Mutating a nanobody against a response regulator receiver protein

The target is a response regulator receiver protein from Deinococcaceae.

Target sequence: MSAPHLLLVDDERQILELLELTLTMNGFMVSTAQSGAEAVDLAAQRHFDLILLDVVMTPCDGFETARQLRARPGCPPIVFLTGLGGDDERQRGLDLGAAYLVKPFRPAQLLDTIRATLA

Starting nanobody, numbered sequentially along the chain: QVQLVESGGGVVQPGRSLRLSCAASGFTSSLYADGWYRQAPGKQRELVASIISEYGFINYADSVKGRFTISRDNSKNTMYLQMNSLKPEDTAVYYCATLMRVRGRLETYWGQGTQVTVSS

Backbone model:
């Protein structure tokens, strides 16, 4: 029973560090990517159990990154983490991924979402 | 060298309180995560509570929400776990831990553990 391995994608370094620390303390293995391109490269090299993906990124945003990830066979569930809380953006996210979590969120919300998605 | 020293464990009756302390020294980074873990006999070690150094980003295990409170006194470099309304199922060895990035890698540092026993 190995720890689930998460890929965390956000172009803001402080967010990656905060969430990496949080998820690692809660029993997950974590790999990080600072761009959509890096995320796609990492996912091509190894299996992840779930991808946490920010939407607001440049040059390739999280929706486009998710589209590219899903083009590959065996794409793990994607959970979006984003400051974009509009109904249209939420629906776009749910069309591409398993869940859509709007910042700011509490650690418990993030952990509950991850566990529900992995279940 | 990071060193963590727990104190405050003991034997108490159900419904009582204990406060655990974890004194830390030797930190090399301003961004780190502090946490309390516990391991009961025959069970896997579990995270009880965590706090991220600069953000106050706090998380609790469901089994202790509303009863336990994690806090940090930065002037003393000490983390605390206030444990209220203790139950027999809280009986475990409690470990403090700090996770920080050292030379590009996340490293976990552990205390030696302190026993908490809740019995009638």

All structures and binding effects described here come from computation rather than measurement.

The first variant makes Ala33Trp + Asn59Gln in the starting design, which serves as the parent until something outperforms it. Ala33 in CDR1 lies against the target's Leu21 and Met25, while Asn59 in CDR2 hydrogen-bonds to target Asn26 and touches Pro107. The pair comes out behind in the prediction and is dropped. The variant cannot be placed reliably on the target. Tryptophan may be too large for the space alanine occupies, though either mutation could be responsible.

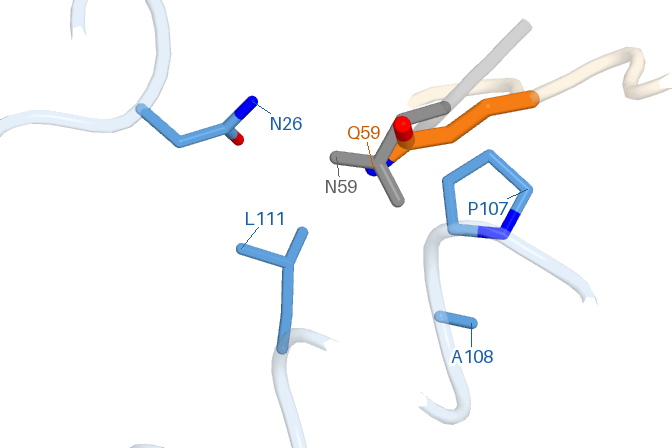
Asn59Gln is shown near target Asn26 and Pro107, with the old side chain gray, the new one orange and target residues blue. Only one of the repeated predictions is pictured each time, with dashes for its possible hydrogen bonds; the discussion ignores those that don't recur across predictions.

Tyr55Asp + Asn59Arg changes two CDR2 residues: the tyrosine resting on target Leu18 and the asparagine bonded to target Asn26. This variant scores far below the parent, and its binding position is uncertain. Both mutations bring charge next to nonpolar side chains, where shedding water is probably costly.

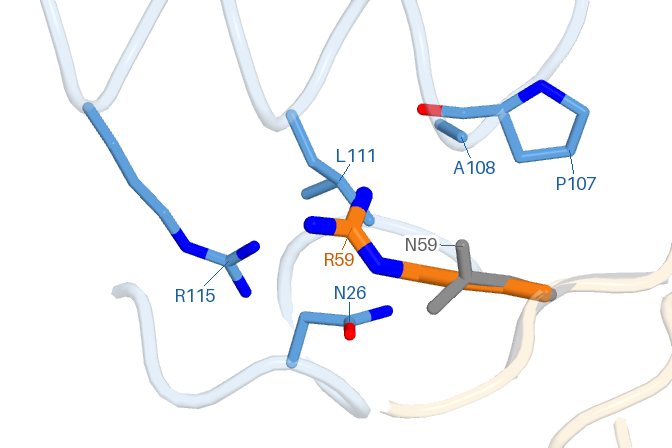
Asn59Arg is overlaid on the parent's pose, near target Asn26, Pro107 and Arg115.

Tyr32Leu + Leu106Arg replaces a CDR1 tyrosine that only grazes target Leu21 and a CDR3 leucine that leans on target Glu20. Together they are predicted to impair binding. Arginine might seem a natural partner for that glutamate, but no dependable complex emerges to support a salt bridge, and the two effects cannot be separated.

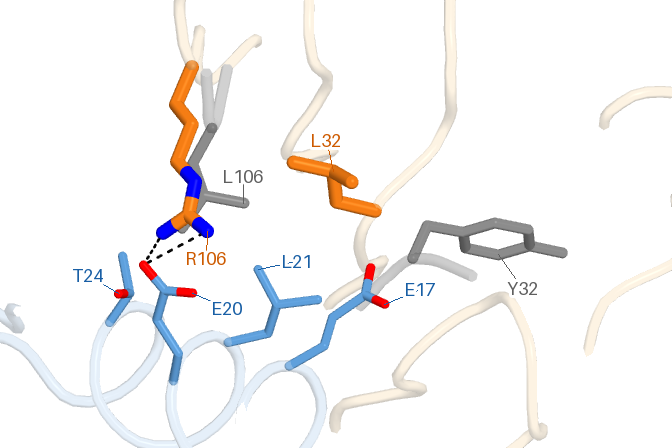
Tyr32Leu + Leu106Arg is shown with target Glu17, Glu20, Leu21 and Thr24.

Tyr55Ile exchanges the ring against target Leu18 for a branched aliphatic side chain. The prediction is about level with the parent, which stays in place. Isoleucine still reaches Leu18, suggesting that this contact does not require a ring, although the binder's Ala33 and Ile52 lose touch with target Leu21.

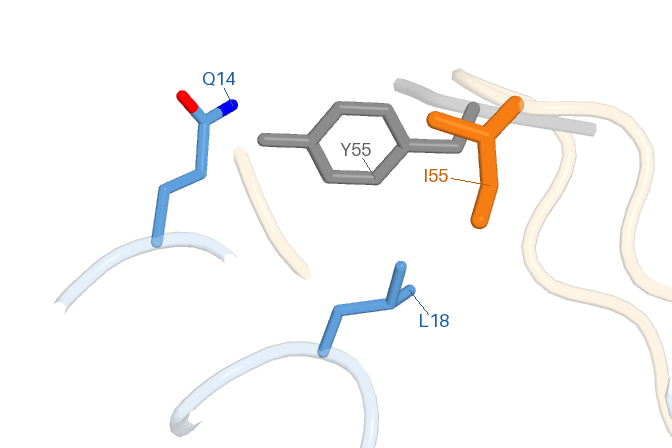
Tyr55Ile is shown beside target Gln14 and Leu18.

Leu99Asn alters a CDR3 residue nestled among Leu21, Thr24 and Met25 on a target helix. It scores below the parent, with no trustworthy placement. Asparagine is close to leucine in size but polar, so the likely cost is the loss of a hydrophobic partner for this largely greasy patch.

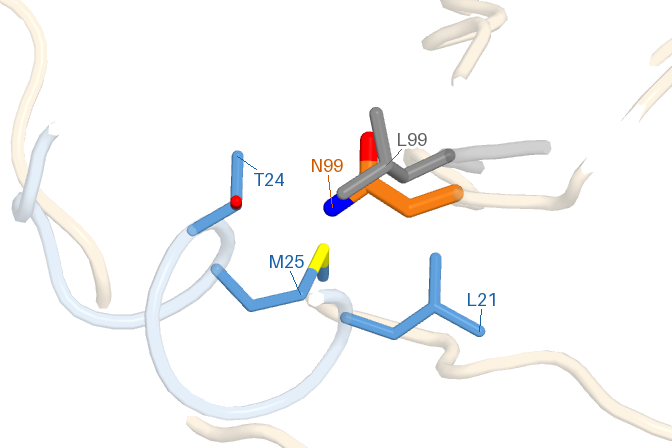
Leu99Asn is shown with target Leu21, Thr24 and Met25.

Phe57Trp enlarges a CDR2 ring that contacts the target's Leu18, Thr22 and Pro107. The mutation is predicted to improve binding, and this variant becomes the parent. Tryptophan keeps those neighbours and also reaches target Leu19 and Phe105. Its larger ring system probably fills more of the space between the helix and the adjacent loop.

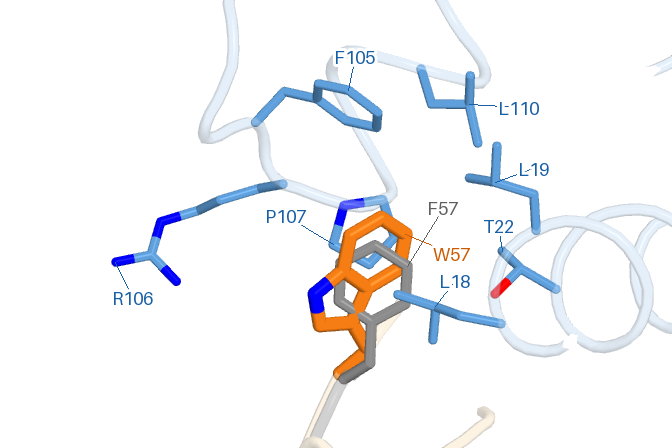
Phe57Trp is shown among target Leu18, Leu19, Thr22, Phe105 and Pro107.

In Gly35Phe + Ile52Lys, the CDR1 glycine starts out just within reach of target Met25, and the CDR2 isoleucine sits against target Leu18 and Leu21. The variant falls far behind in the prediction and has no well-defined binding position. Phenylalanine may crowd a spot that had no side chain, and lysine may bury a charge against the leucines.

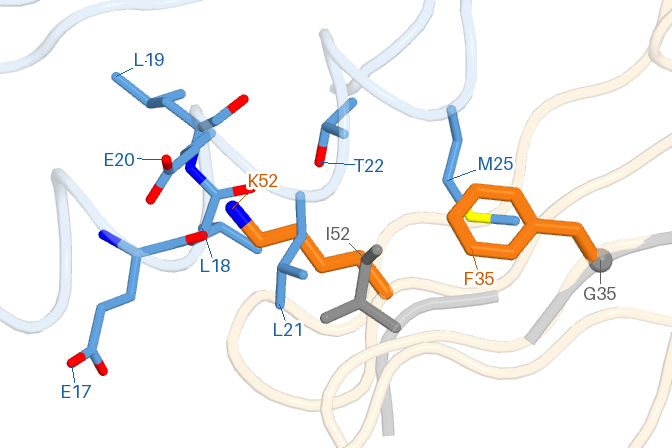
Gly35Phe + Ile52Lys is overlaid on the parent's pose, near target Leu18, Leu21 and Met25.

Arg101Asn replaces the CDR3 arginine that forms a salt bridge with target Glu20. Predicted binding is impaired, so arginine stays. The asparagine makes no lasting contact with the target, presumably because it lacks both the reach and the positive charge to engage the glutamate.

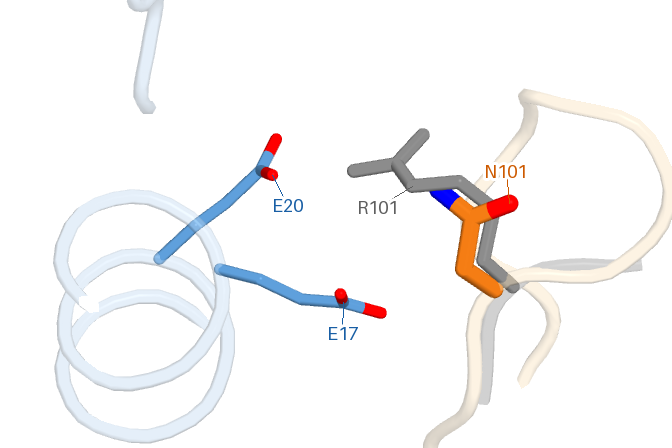
Arg101Asn is shown with target Glu17 and Glu20.

Leu31Asn puts an amide in place of a CDR1 leucine that touches target Glu17 and Leu21. The variant scores about the same as the parent and is not carried forward. Asparagine gives up Leu21 but stays against Glu17 and hydrogen-bonds to it. The polar gain plausibly offsets the nonpolar loss, a different result from the same substitution at position 99.

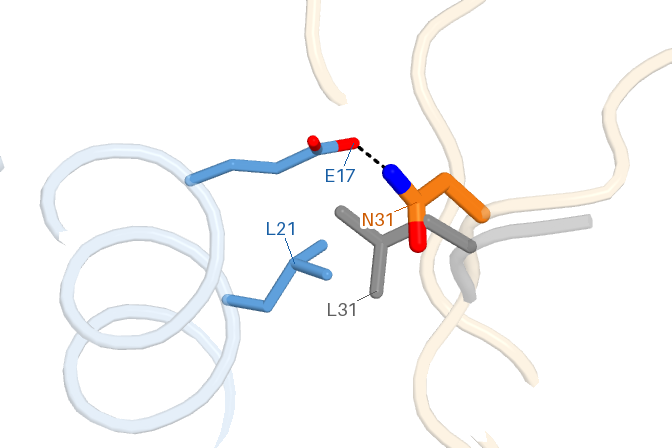
Leu31Asn is shown beside target Glu17 and Leu21.

Glu54Leu + Gly56Asn changes two CDR2 residues, neither in consistent contact with the target. The pair comes out ahead in the prediction and joins Trp57 in the parent. The new residues do not engage the target steadily either, so contacts do not explain the gain. Removing a negative charge near an acidic helix, or making the loop less flexible, might contribute.

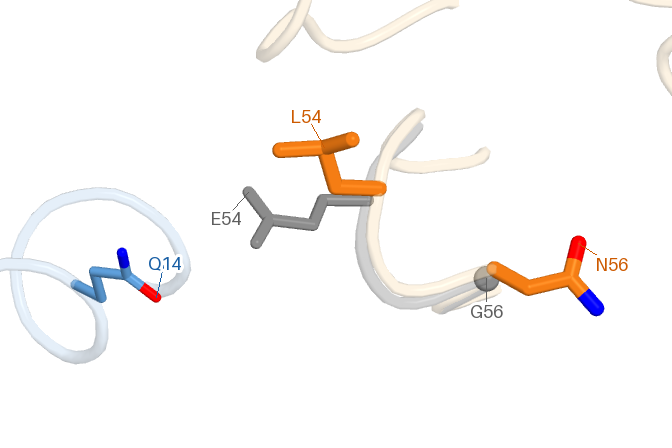
Glu54Leu + Gly56Asn is shown with target Gln14.

Ile52Met + Ile58Phe also lies in CDR2, where Ile52 has been lying against the target's Leu18 and Leu21 patch and Ile58 merely brushes target Pro107. This combination scores far below the parent, and no reliable arrangement of the complex is found. Both replacements are hydrophobic, which suggests that shape matters as well as greasiness at one or both positions.

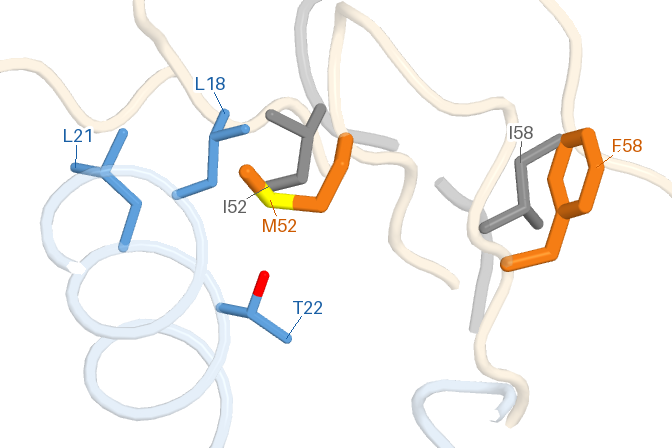
Ile52Met + Ile58Phe is shown with target Leu18, Leu21 and Thr22.

Leu31Pro + Asn59Ile replaces the leucine beside target Glu17 and Leu21, along with an asparagine that in the current parent touches target Pro107 without its earlier hydrogen bond. Binding is predicted to be greatly impaired. Ile59 keeps the Pro107 contact, but Pro31 has no steady hold on the target. The binder's Tyr32 now meets target Glu17 and Leu21, and its Ile52 meets target Thr22. Proline may distort CDR1, though a cost from Ile59 cannot be excluded.

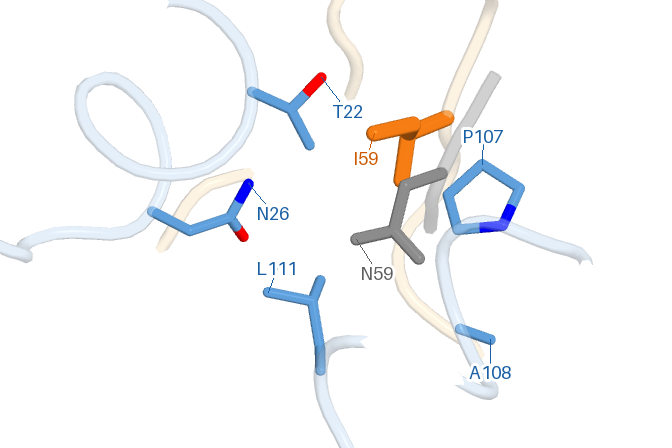
Asn59Ile is shown near target Thr22, Asn26 and Pro107.

Tyr32Pro + Ala33Ser alters neighbours in CDR1, the first skimming target Leu21 and the second resting on target Met25. The prediction puts the variant behind the parent. Pro32 makes no stable contact, Ser33 shifts to Leu21, and the binder's Leu31 loses target Glu17 and Leu21. Binder Ser50 and Leu106 pick up target Met25 and Leu21, respectively, apparently too little to make up for a rearranged CDR1.

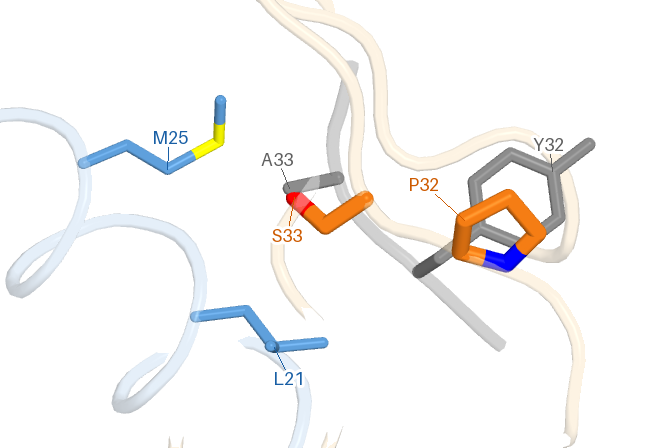
Tyr32Pro + Ala33Ser is shown with target Leu21 and Met25.

Trp57Ser shrinks the side chain that now spans the target's Leu18, Leu19, Thr22, Phe105, Arg106 and Pro107. It scores below the parent. Serine retains only a glancing contact with Leu18, although binder Ser50 and Leu106 again gain target Met25 and Leu21. With tryptophan ahead of both phenylalanine and serine, this site appears to reward a broad aromatic surface.

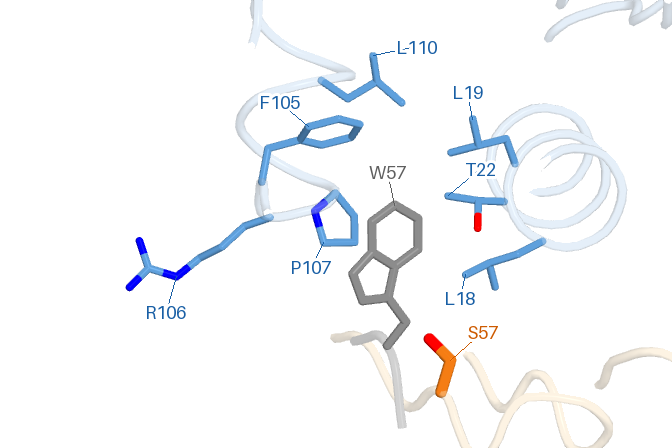
Trp57Ser is shown among target Leu18, Thr22, Phe105 and Pro107.

Tyr55Phe + Trp57Ser combines that same loss of the tryptophan ring with a change to Tyr55, which in this parent lies on target Leu18 and hydrogen-bonds to Gln14. The variant comes out far behind in the prediction. Phe55 touches both residues without the hydrogen bond, Ser57 has no steady partner, and the Ser50 and Leu106 gains recur. The drop exceeds that of Trp57Ser alone, so the hydroxyl may matter here, even though Ile55 is tolerated in the starting design, where that bond is absent.

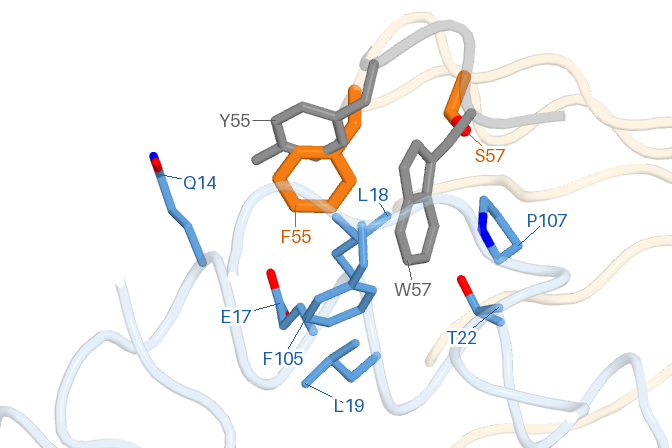
Tyr55Phe + Trp57Ser is shown with target Gln14, Leu18, Thr22 and Pro107.

Ser53Glu + Trp57Ser changes the tryptophan between the target's helix and loop together with a CDR2 serine that has no regular target contact. The result scores far below the parent and cannot be positioned with confidence. Glu53 seems to add to the cost of Ser57, perhaps through repulsion from the acidic helix or a change in loop shape.

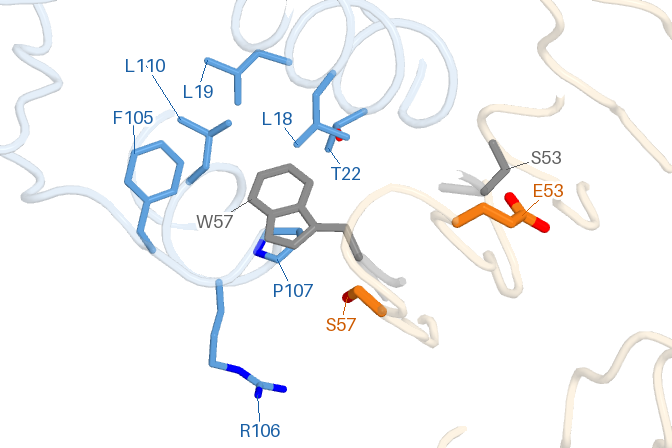
Ser53Glu + Trp57Ser is shown with target Leu18, Thr22, Phe105 and Pro107.

Tyr32Phe + Leu106Val removes the hydroxyl from the ring at the fringe of target Leu21 and shortens the CDR3 leucine now against target Glu20 and Thr24. The pair is predicted to improve binding and is kept. Phe32 still only grazes Leu21, whereas Val106 holds Glu20 and Thr24 and adds Leu21. Elsewhere, binder Ala33 gains target Leu21 and binder Ser50 gains target Met25, while binder Ile52 and Leu99 let go of Leu21. The interface may settle more snugly around the helix, but neither mutation can be credited alone.

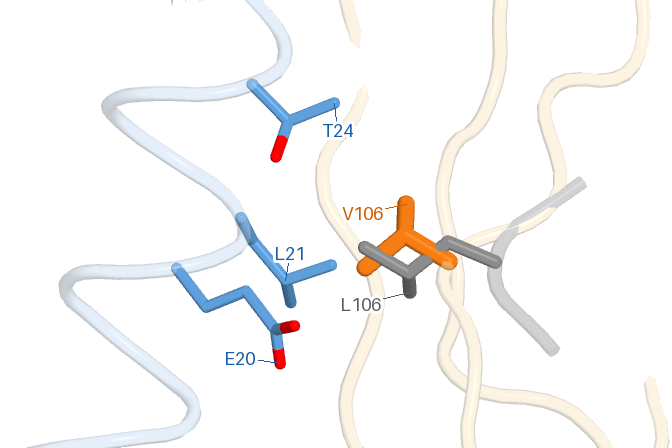
Leu106Val is shown with target Glu20, Leu21 and Thr24.

The best design overall carries Tyr32Phe + Glu54Leu + Gly56Asn + Phe57Trp + Leu106Val. It scores far above the starting nanobody, and its interface is predicted with confidence.

Final sequence: QVQLVESGGGVVQPGRSLRLSCAASGFTSSLFADGWYRQAPGKQRELVASIISLYNWINYADSVKGRFTISRDNSKNTMYLQMNSLKPEDTAVYYCATLMRVRGRVETYWGQGTQVTVSS

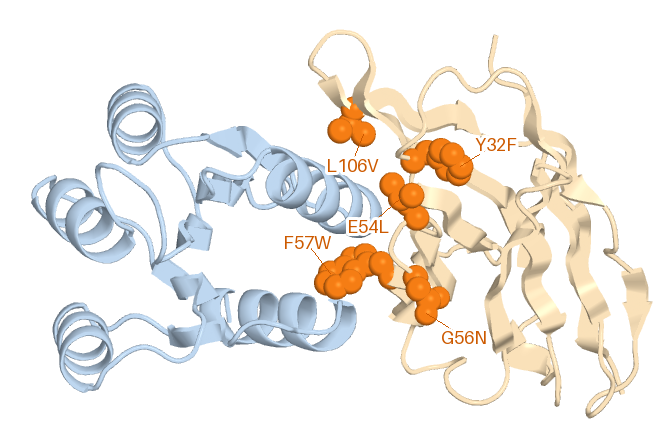
The whole final complex is shown with the target pale blue, the binder pale orange and the side chains that differ from the start as orange spheres.

The predictions favor a binder that covers the target's helical face at Leu18, Leu21 and Met25 with well-fitted, mostly nonpolar side chains. Binder Leu31, Ala33, Ile52, Tyr55 and Leu99 supply much of this cover, joined by Ser50 and Val106. The framework helps too: Leu47 lies against target Met25 and Asn26, and Tyr37 hydrogen-bonds to the backbone of Met25.

The clearest preferences come from single mutations. Position 57 favors tryptophan, which in the final model stretches from target Leu18 to Phe105, Arg106 and Pro107 and hydrogen-bonds to Thr22. Position 99 favors hydrophobic leucine, and position 101 a long, positive side chain facing target Glu20. Positions 31 and 55 allow some latitude, accepting asparagine and isoleucine, respectively. Leu54 with Asn56, and Phe32 with Val106, are supported only as pairs.

The predictions argue against shrinking Trp57 or putting a short polar residue at 99 or 101. Less certainly, because the mutations come in combination, they disfavor bulk at 33 and 35, proline at 31 and 32, new charges at 52, 53, 55 and 106, replacing Asn59, and reshaping the isoleucines at 52 and 58.